User: The target is a putative pre-16S rRNA nuclease from Candidatus Shapirobacteria.

Target sequence: MNLLGLDYGKVKIGLAFADGELAEPLKVIYRPDLLEQIAEVCRELKIEKLIMGISEGQSAVKTKEFAITLIDAVGLPIEYQDETLTSQEAVAKMKEVGKRVKDEDAISAALILQGYLDGQSNNITI

Starting antibody Fv, numbered sequentially along each chain: VH: QVQLVQSGAEVKKPGSSVKVSCKTSGGDSERYLINWVRQAPGQGPEWMGRVLPLIEVANYAQKFQGRITITADKSTSTAYMELSSLTSEDTAIYYCARRDHPGSYSFFAYWGQGTLVTVSS VL: QSVLTQPPSASGTPGQRVTISCSGSSSNKFSNDLNWYQHLPGTAPKLLMSSNSNRPSGVPARFSGSKSGTSASLAISGLRSEDEADYYCASFDFRPAVRVFGGGTKLTVL

In silico complex, binder last:
Amino acid sequence: MNLLGLDYGKVKIGLAFADGELAEPLKVIYRPDLLEQIAEVCRELKIEKLIMGISEGQSAVKTKEFAITLIDAVGLPIEYQDETLTSQEAVAKMKEVGKRVKDEDAISAALILQGYLDGQSNNITI
Amino acid sequence: QVQLVQSGAEVKKPGSSVKVSCKTSGGDSERYLINWVRQAPGQGPEWMGRVLPLIEVANYAQKFQGRITITADKSTSTAYMELSSLTSEDTAIYYCARRDHPGSYSFFAYWGQGTLVTVSS
Amino acid sequence: QSVLTQPPSASGTPGQRVTISCSGSSSNKFSNDLNWYQHLPGTAPKLLMSSNSNRPSGVPARFSGSKSGTSASLAISGLRSEDEADYYCASFDFRPAVRVFGGGTKLTVL
Repeated sequence: MNLLGLDYGKVKIGLAFADGELAEPLKVIYRPDLLEQIAEVCRELKIEKLIMGISEGQSAVKTKEFAITLIDAVGLPIEYQDETLTSQEAVAKMKEVGKRVKDEDAISAALILQGYLDGQSNNITI
Repeated sequence: QVQLVQSGAEVKKPGSSVKVSCKTSGGDSERYLINWVRQAPGQGPEWMGRVLPLIEVANYAQKFQGRITITADKSTSTAYMELSSLTSEDTAIYYCARRDHPGSYSFFAYWGQGTLVTVSS
Repeated sequence: QSVLTQPPSASGTPGQRVTISCSGSSSNKFSNDLNWYQHLPGTAPKLLMSSNSNRPSGVPARFSGSKSGTSASLAISGLRSEDEADYYCASFDFRPAVRVFGGGTKLTVL
């Protein structure tokens, strides 16, 4: 199953990809036209499900507002991954992979996606 | 089978508010976006906003921002659209609508029967 | 409001093929997926075509849709009196992230 991980931010969004058990950082996308850029990536990579990082508080509100717009735009299932459940082993692996990559938000998206692949969290499919 | 049943027609005075309900039937109804669309006489349909009942989050068309509130009550499988500061330009049939399943490209497969709102003195 | 442009009317005789166009403004960023709705007065709109050319179950095969660039078409072959209705196109506009409809085309069967 082709998965896209997203680390939502108000200025930029980190993207990650998985087609197996290991998440890889993909890229960071910037305003304007974030929704159109995600839709294009979904089409190009034949994405079947999106995994969005979520934390508590006001950040979660903005993430949820973006998510329902994104569902309307791409028509793909979205699950939320609790960002506070990242394992130390996953963090260490991504730091080694990401030493050559300056795009910390793409690494954060990969950590979110890896957390989903490694286990269970408070996931909501929409 | 999915069915959307709306509240009845209303006659309102300018400056007042209206709240239209949309009750959905069928399993997992809270997982589907409920969209609100209106159609005024002689005009095409106009999208107003959407809500996802499961997480109780809504977005609105910019035209209605500040006058519209869309909510959902998961326990009754009912979505609501409230429009305030009504004028005669708000006279229209109001519809709720949703897609047939998650990941579907059929954007509005199911529609409510419509609710006529007439704004007159 | 709406930036999807349709002719306000179309007509044909029984058995004829009729096309209804839908085009977007160059100032908007529409998705590739366009839907068509049939609307009979006094009833709710019905989904007629999804994703430009997909025909939902129960829609007669004489309805077809296509898209080329920013323009889309609904075609009705073998026109019947029951096809007299209003027809609307709809799409998602990425900027400003909303759903938009065309102004509608009233189809008259002569």

All structures and binding effects discussed here come from computation rather than experiment.

What does heavy N59->D do?

Expert: Predicted affinity is essentially unchanged. In CDR-H2, asparagine rests against target I68 and hydrogen-bonds to target T69. Aspartate keeps the I68 contact but loses the bond, while light A97 comes against T69, which may compensate. The starting design remains the incumbent.

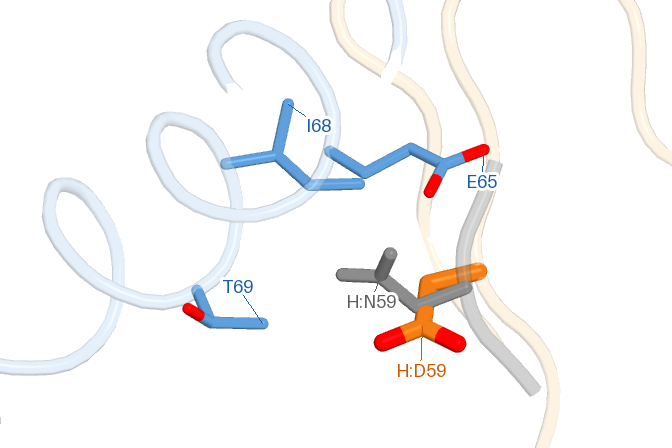
Heavy N59->D beside target E65, I68 and T69, with the old side chain gray, the new one orange and the target's residues blue. Here and below, any dashes link polar atoms that lie close in one sampled model; the text counts only contacts that most of the models share.

User: How about heavy S104->G?

Expert: Predicted affinity increases, and this candidate becomes the incumbent. The CDR-H3 serine only grazes target G75, and glycine makes no consistent contact, so contacts do not explain the gain. Glycine may let the loop adopt a backbone shape that serine disfavors.

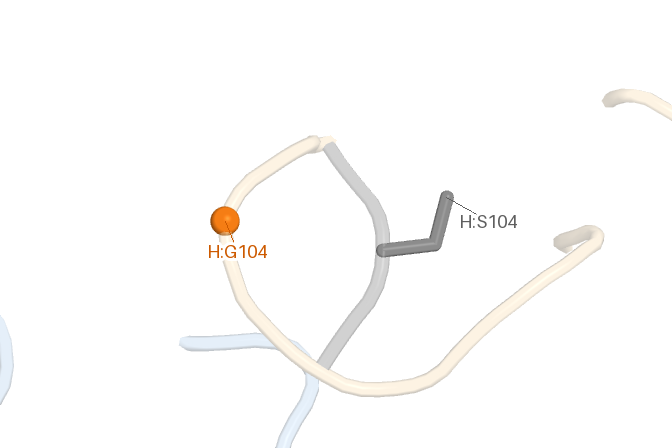
Heavy S104->G, with the old binder laid onto the new pose and no target residue close enough to draw.

User: What happens with heavy R50->K?

Expert: Predicted affinity decreases. This CDR-H2 arginine lies against target T69 and D72 and forms a salt bridge with D72. Lysine keeps the bridge but shifts toward target I68, bonding to its backbone. Heavy L33 also moves from D72 to I68, heavy R99 loses its bond to the D72 backbone, and heavy I55 leaves target I126. Positive charge alone seems insufficient, so the incumbent keeps arginine.

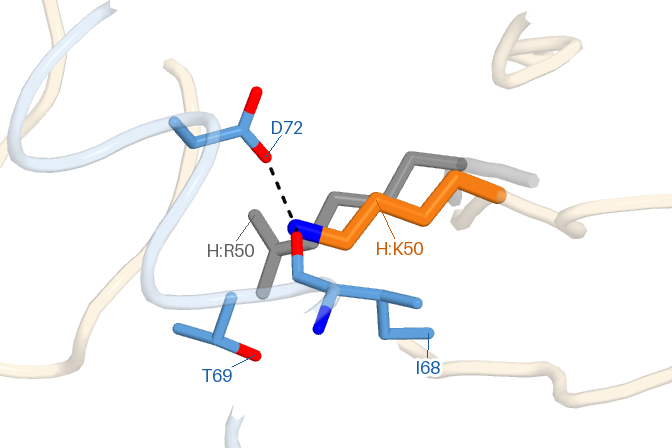
Heavy R50->K with target I68, T69 and D72.

User: And light K29->R?

Expert: The substitution decreases predicted affinity and is dropped. Lysine in CDR-L1 sits against target E36, whereas arginine hardly reaches it, and heavy I55 loses contact with target I126. The charge is the same, so the bulkier tip may simply fit less well.

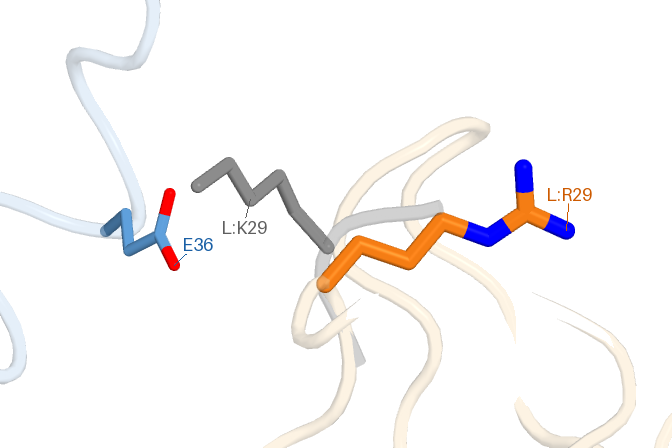
Light K29->R next to target E36.

User: What if the candidate carries heavy R50->N?

Expert: Predicted affinity decreases relative to the incumbent. Asparagine hydrogen-bonds to target D72 but gives up the salt bridge and the packing against target T69 and D72. Heavy L33, I55 and R99 change as they do with lysine, and a new bond from light S31 to target R43 does not make up the difference. Both results suggest that arginine's reach and broad, charged tip matter here, and R50 stays.

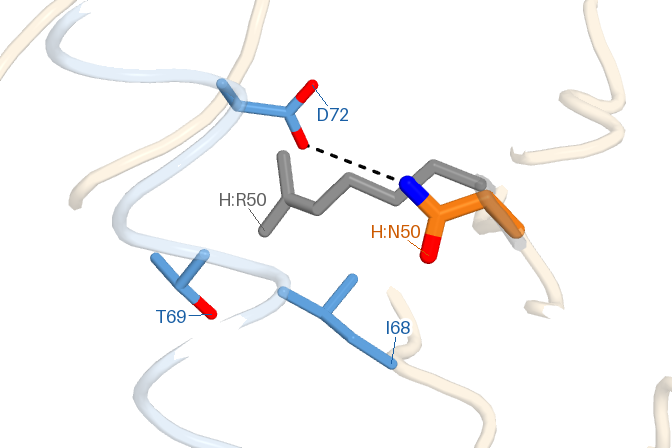
Heavy R50->N with target I68, T69 and D72.

User: How does light F92->N fare?

Expert: There is a large decrease in predicted affinity, and the candidate is set aside. The CDR-L3 phenylalanine covers target D72 and A73. With asparagine the complex cannot be placed reliably, so its contacts are unknown. A small polar group plausibly cannot replace the ring's broad surface against this helix.

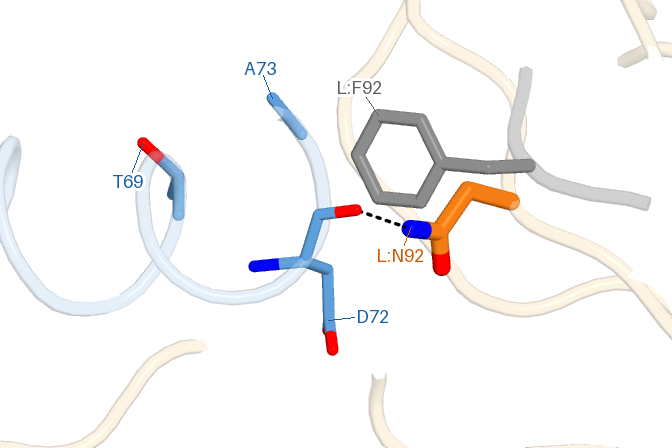
Light F92->N near target T69, D72 and A73.

User: What about heavy G103->Y?

Expert: This increases predicted affinity. Glycine in CDR-H3 makes a backbone-to-backbone hydrogen bond with target G75. Tyrosine instead lays its side chain against L76 and P77 in the same target loop. Heavy R50 loses its packing on target T69 and heavy R99 its bond to the target D72 backbone, but the added nonpolar contact probably outweighs these losses. The incumbent now carries heavy Y103 and G104.

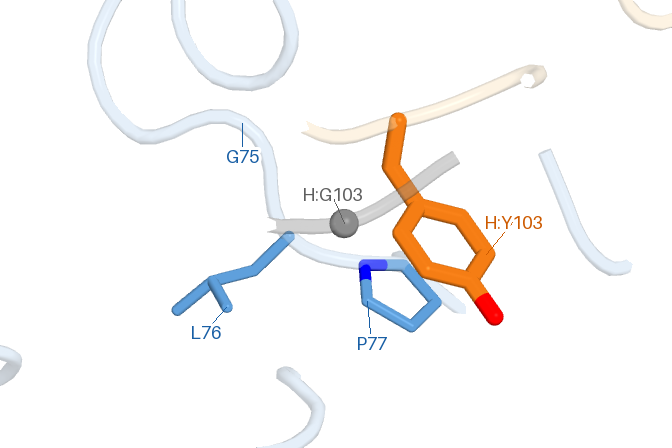
Heavy G103->Y with target G75, L76 and P77, the old binder laid onto the new pose.

User: What is the effect of heavy R99->L?

Expert: A decrease in predicted affinity, so the incumbent stands. This CDR-H3 arginine only brushes target I71, D72 and G75, and leucine brushes D72 alone. Heavy Y103 gains target I126 and light F94 gains target A73, but heavy L33 leaves target I71 and light R99 loses its bond to the D72 backbone. The arginine may work indirectly, by positioning its neighbors.

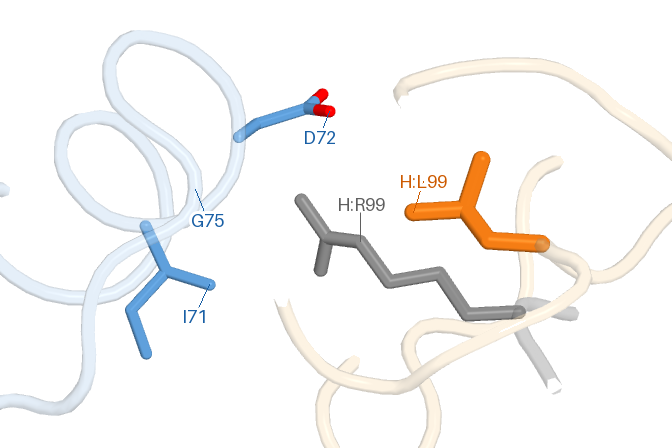
Heavy R99->L near target I71, D72 and G75.

User: And light F94->R?

Expert: Predicted affinity decreases sharply. The CDR-L3 ring lies across L35, E36 and A39 of a target helix. Arginine keeps L35 and E36, adding a salt bridge to E36 and a bond to the target A73 backbone, but loses A39. Heavy R50 also stops packing against target D72, and light R99 loses its bond to that residue's backbone. New polar bonds apparently cannot replace the ring's fit, so F94 is retained.

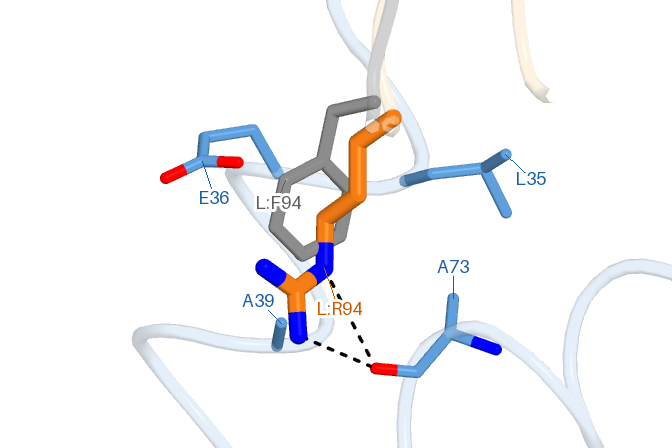
Light F94->R with target L35, E36, A39 and A73.

User: Where does heavy R31->Y leave things?

Expert: It brings a large decrease in predicted affinity and is not kept. The CDR-H1 arginine makes only glancing contact with T125, near the end of the target chain, and tyrosine has no persistent contact. So small a change does not account for the size of the effect.

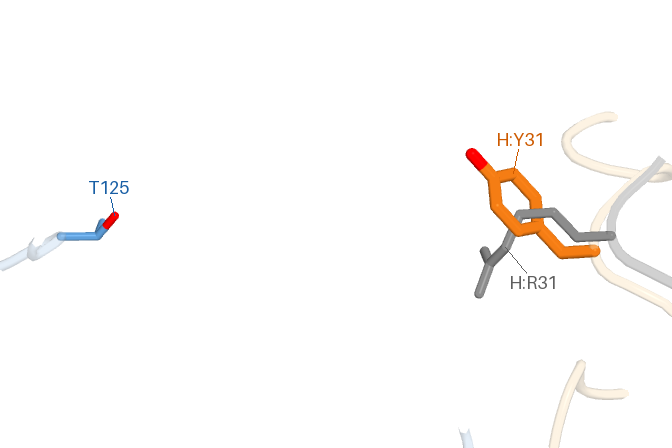
Heavy R31->Y near target T125.

User: What comes of heavy L33->Y?

Expert: Predicted affinity decreases steeply, leaving the incumbent in place. Leucine in CDR-H1 nestles against target I71, a natural pairing of aliphatic side chains. The tyrosine candidate yields no trustworthy binding arrangement. Its larger, polar-tipped ring may not fit there, but that remains a guess.

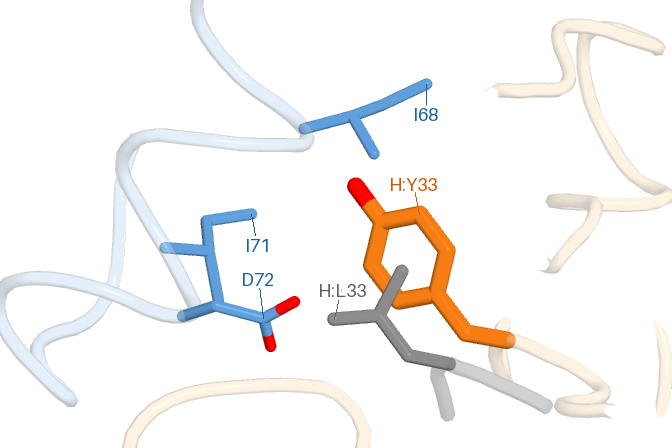
Heavy L33->Y with target I68, I71 and D72.

User: How about light F94->G?

Expert: The decrease in predicted affinity is large. Where phenylalanine covers target L35, E36 and A39, glycine scarcely meets L35 and E36. Heavy R50 and N59 also lose their hydrogen bonds to target T69, and N59 its bond to the target E65 backbone. Together with the arginine result, this suggests that the ring, which stays, helps seat the whole antibody.

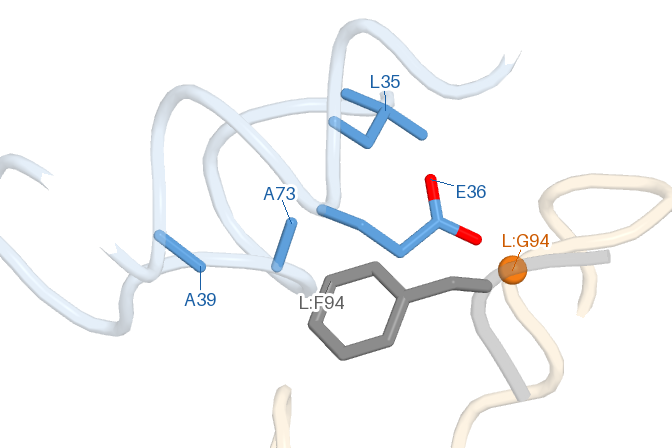
Light F94->G with target L35, E36, A39 and A73.

User: What does heavy R99->P do?

Expert: It decreases predicted affinity and is discarded. Arginine's faint contacts with target I71, D72 and G75 disappear. Light K29 gains contact with target E36, but heavy G104 loses the backbone hydrogen bond it makes to target G75 in the incumbent. As with leucine, the cost seems to come through neighboring residues.

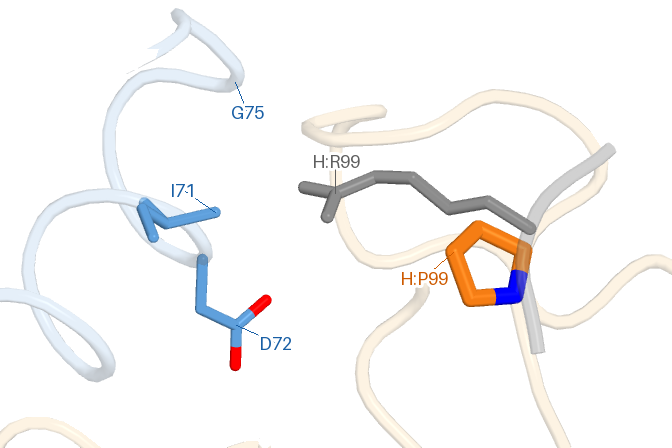
Heavy R99->P near target I71, D72 and G75.

User: And heavy L33->K?

Expert: Predicted affinity decreases greatly. Lysine trades leucine's contact with target I71 for a salt bridge to target D72. Although light F94 gains target A73, heavy R50 loses its packing against D72, light R99 its bond to the D72 backbone, and heavy G104 its bond to target G75. Since tyrosine also fares poorly, the site appears to prefer a compact nonpolar side chain, and L33 remains.

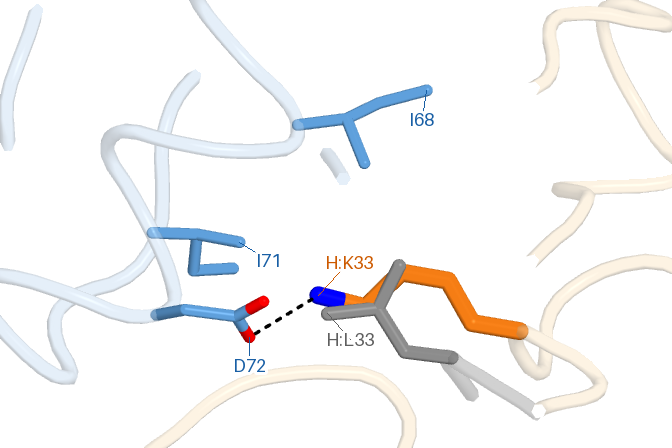
Heavy L33->K with target I68, I71 and D72.

User: What happens with light R99->H?

Expert: Predicted affinity increases, making this candidate the incumbent. The CDR-L3 arginine forms a salt bridge with target D72 and bonds to its backbone. Histidine instead hydrogen-bonds to D72 and rests against it, while heavy Y103 gains target I126 and light F94 gains target A73. With heavy R50 already supplying a countercharge, a compact ring may allow a closer fit.

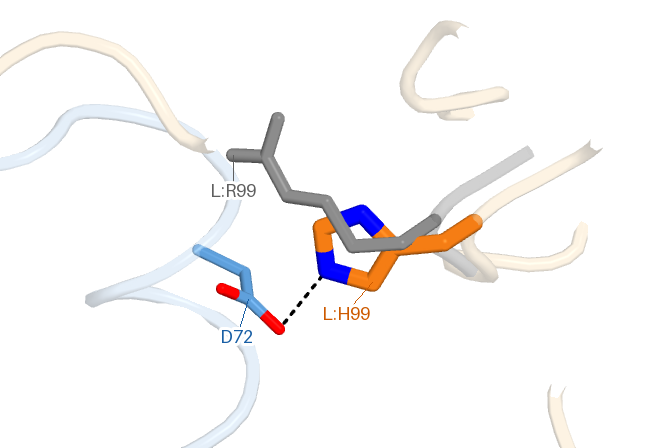
Light R99->H beside target D72.

User: Which design is best overall?

Expert: The one combining heavy S104->G + heavy G103->Y + light R99->H. Its predicted affinity shows a large increase over the start, and its interface is modelled with confidence.

Final sequence: VH: QVQLVQSGAEVKKPGSSVKVSCKTSGGDSERYLINWVRQAPGQGPEWMGRVLPLIEVANYAQKFQGRITITADKSTSTAYMELSSLTSEDTAIYYCARRDHPYGYSFFAYWGQGTLVTVSS VL: QSVLTQPPSASGTPGQRVTISCSGSSSNKFSNDLNWYQHLPGTAPKLLMSSNSNRPSGVPARFSGSKSGTSASLAISGLRSEDEADYYCASFDFRPAVHVFGGGTKLTVL

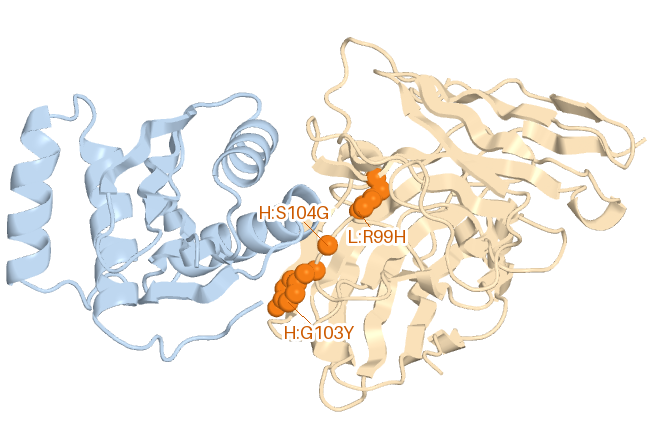
The whole final complex, with the target pale blue, the binder pale orange and the side chains that differ from the start as orange spheres.

User: What does this target want from a binder?

Expert: The predictions favor an interface centered on the target helix bearing I68, T69, I71, D72 and A73. Target D72 is best served by arginine at heavy 50 for the salt bridge and histidine at light 99 for a close hydrogen bond, with heavy S106 also bonding to it in the final model.

Around that center, they favor well-fitted nonpolar surfaces: leucine at heavy 33 against target I71, phenylalanine at light 92 over target D72 and A73, and phenylalanine at light 94 across target L35, E36, A39 and A73. In CDR-H3, tyrosine at heavy 103 covers target L76, P77 and I126, while glycine at heavy 104 bonds to the target G75 backbone. Heavy L52, L54, I55 and V57 form a nonpolar surface spanning target I68, I124 and I126, and light R95 pairs with target D33, though none of these is varied.

The predictions also favor keeping light K29 by target E36, and heavy R31 and R99 despite their sparse contacts, while heavy 59 tolerates asparagine or aspartate. They argue against trading nonpolar packing for a salt bridge, removing either CDR-L3 phenylalanine, putting a bulky ring at heavy 33, or treating lysine and arginine as interchangeable.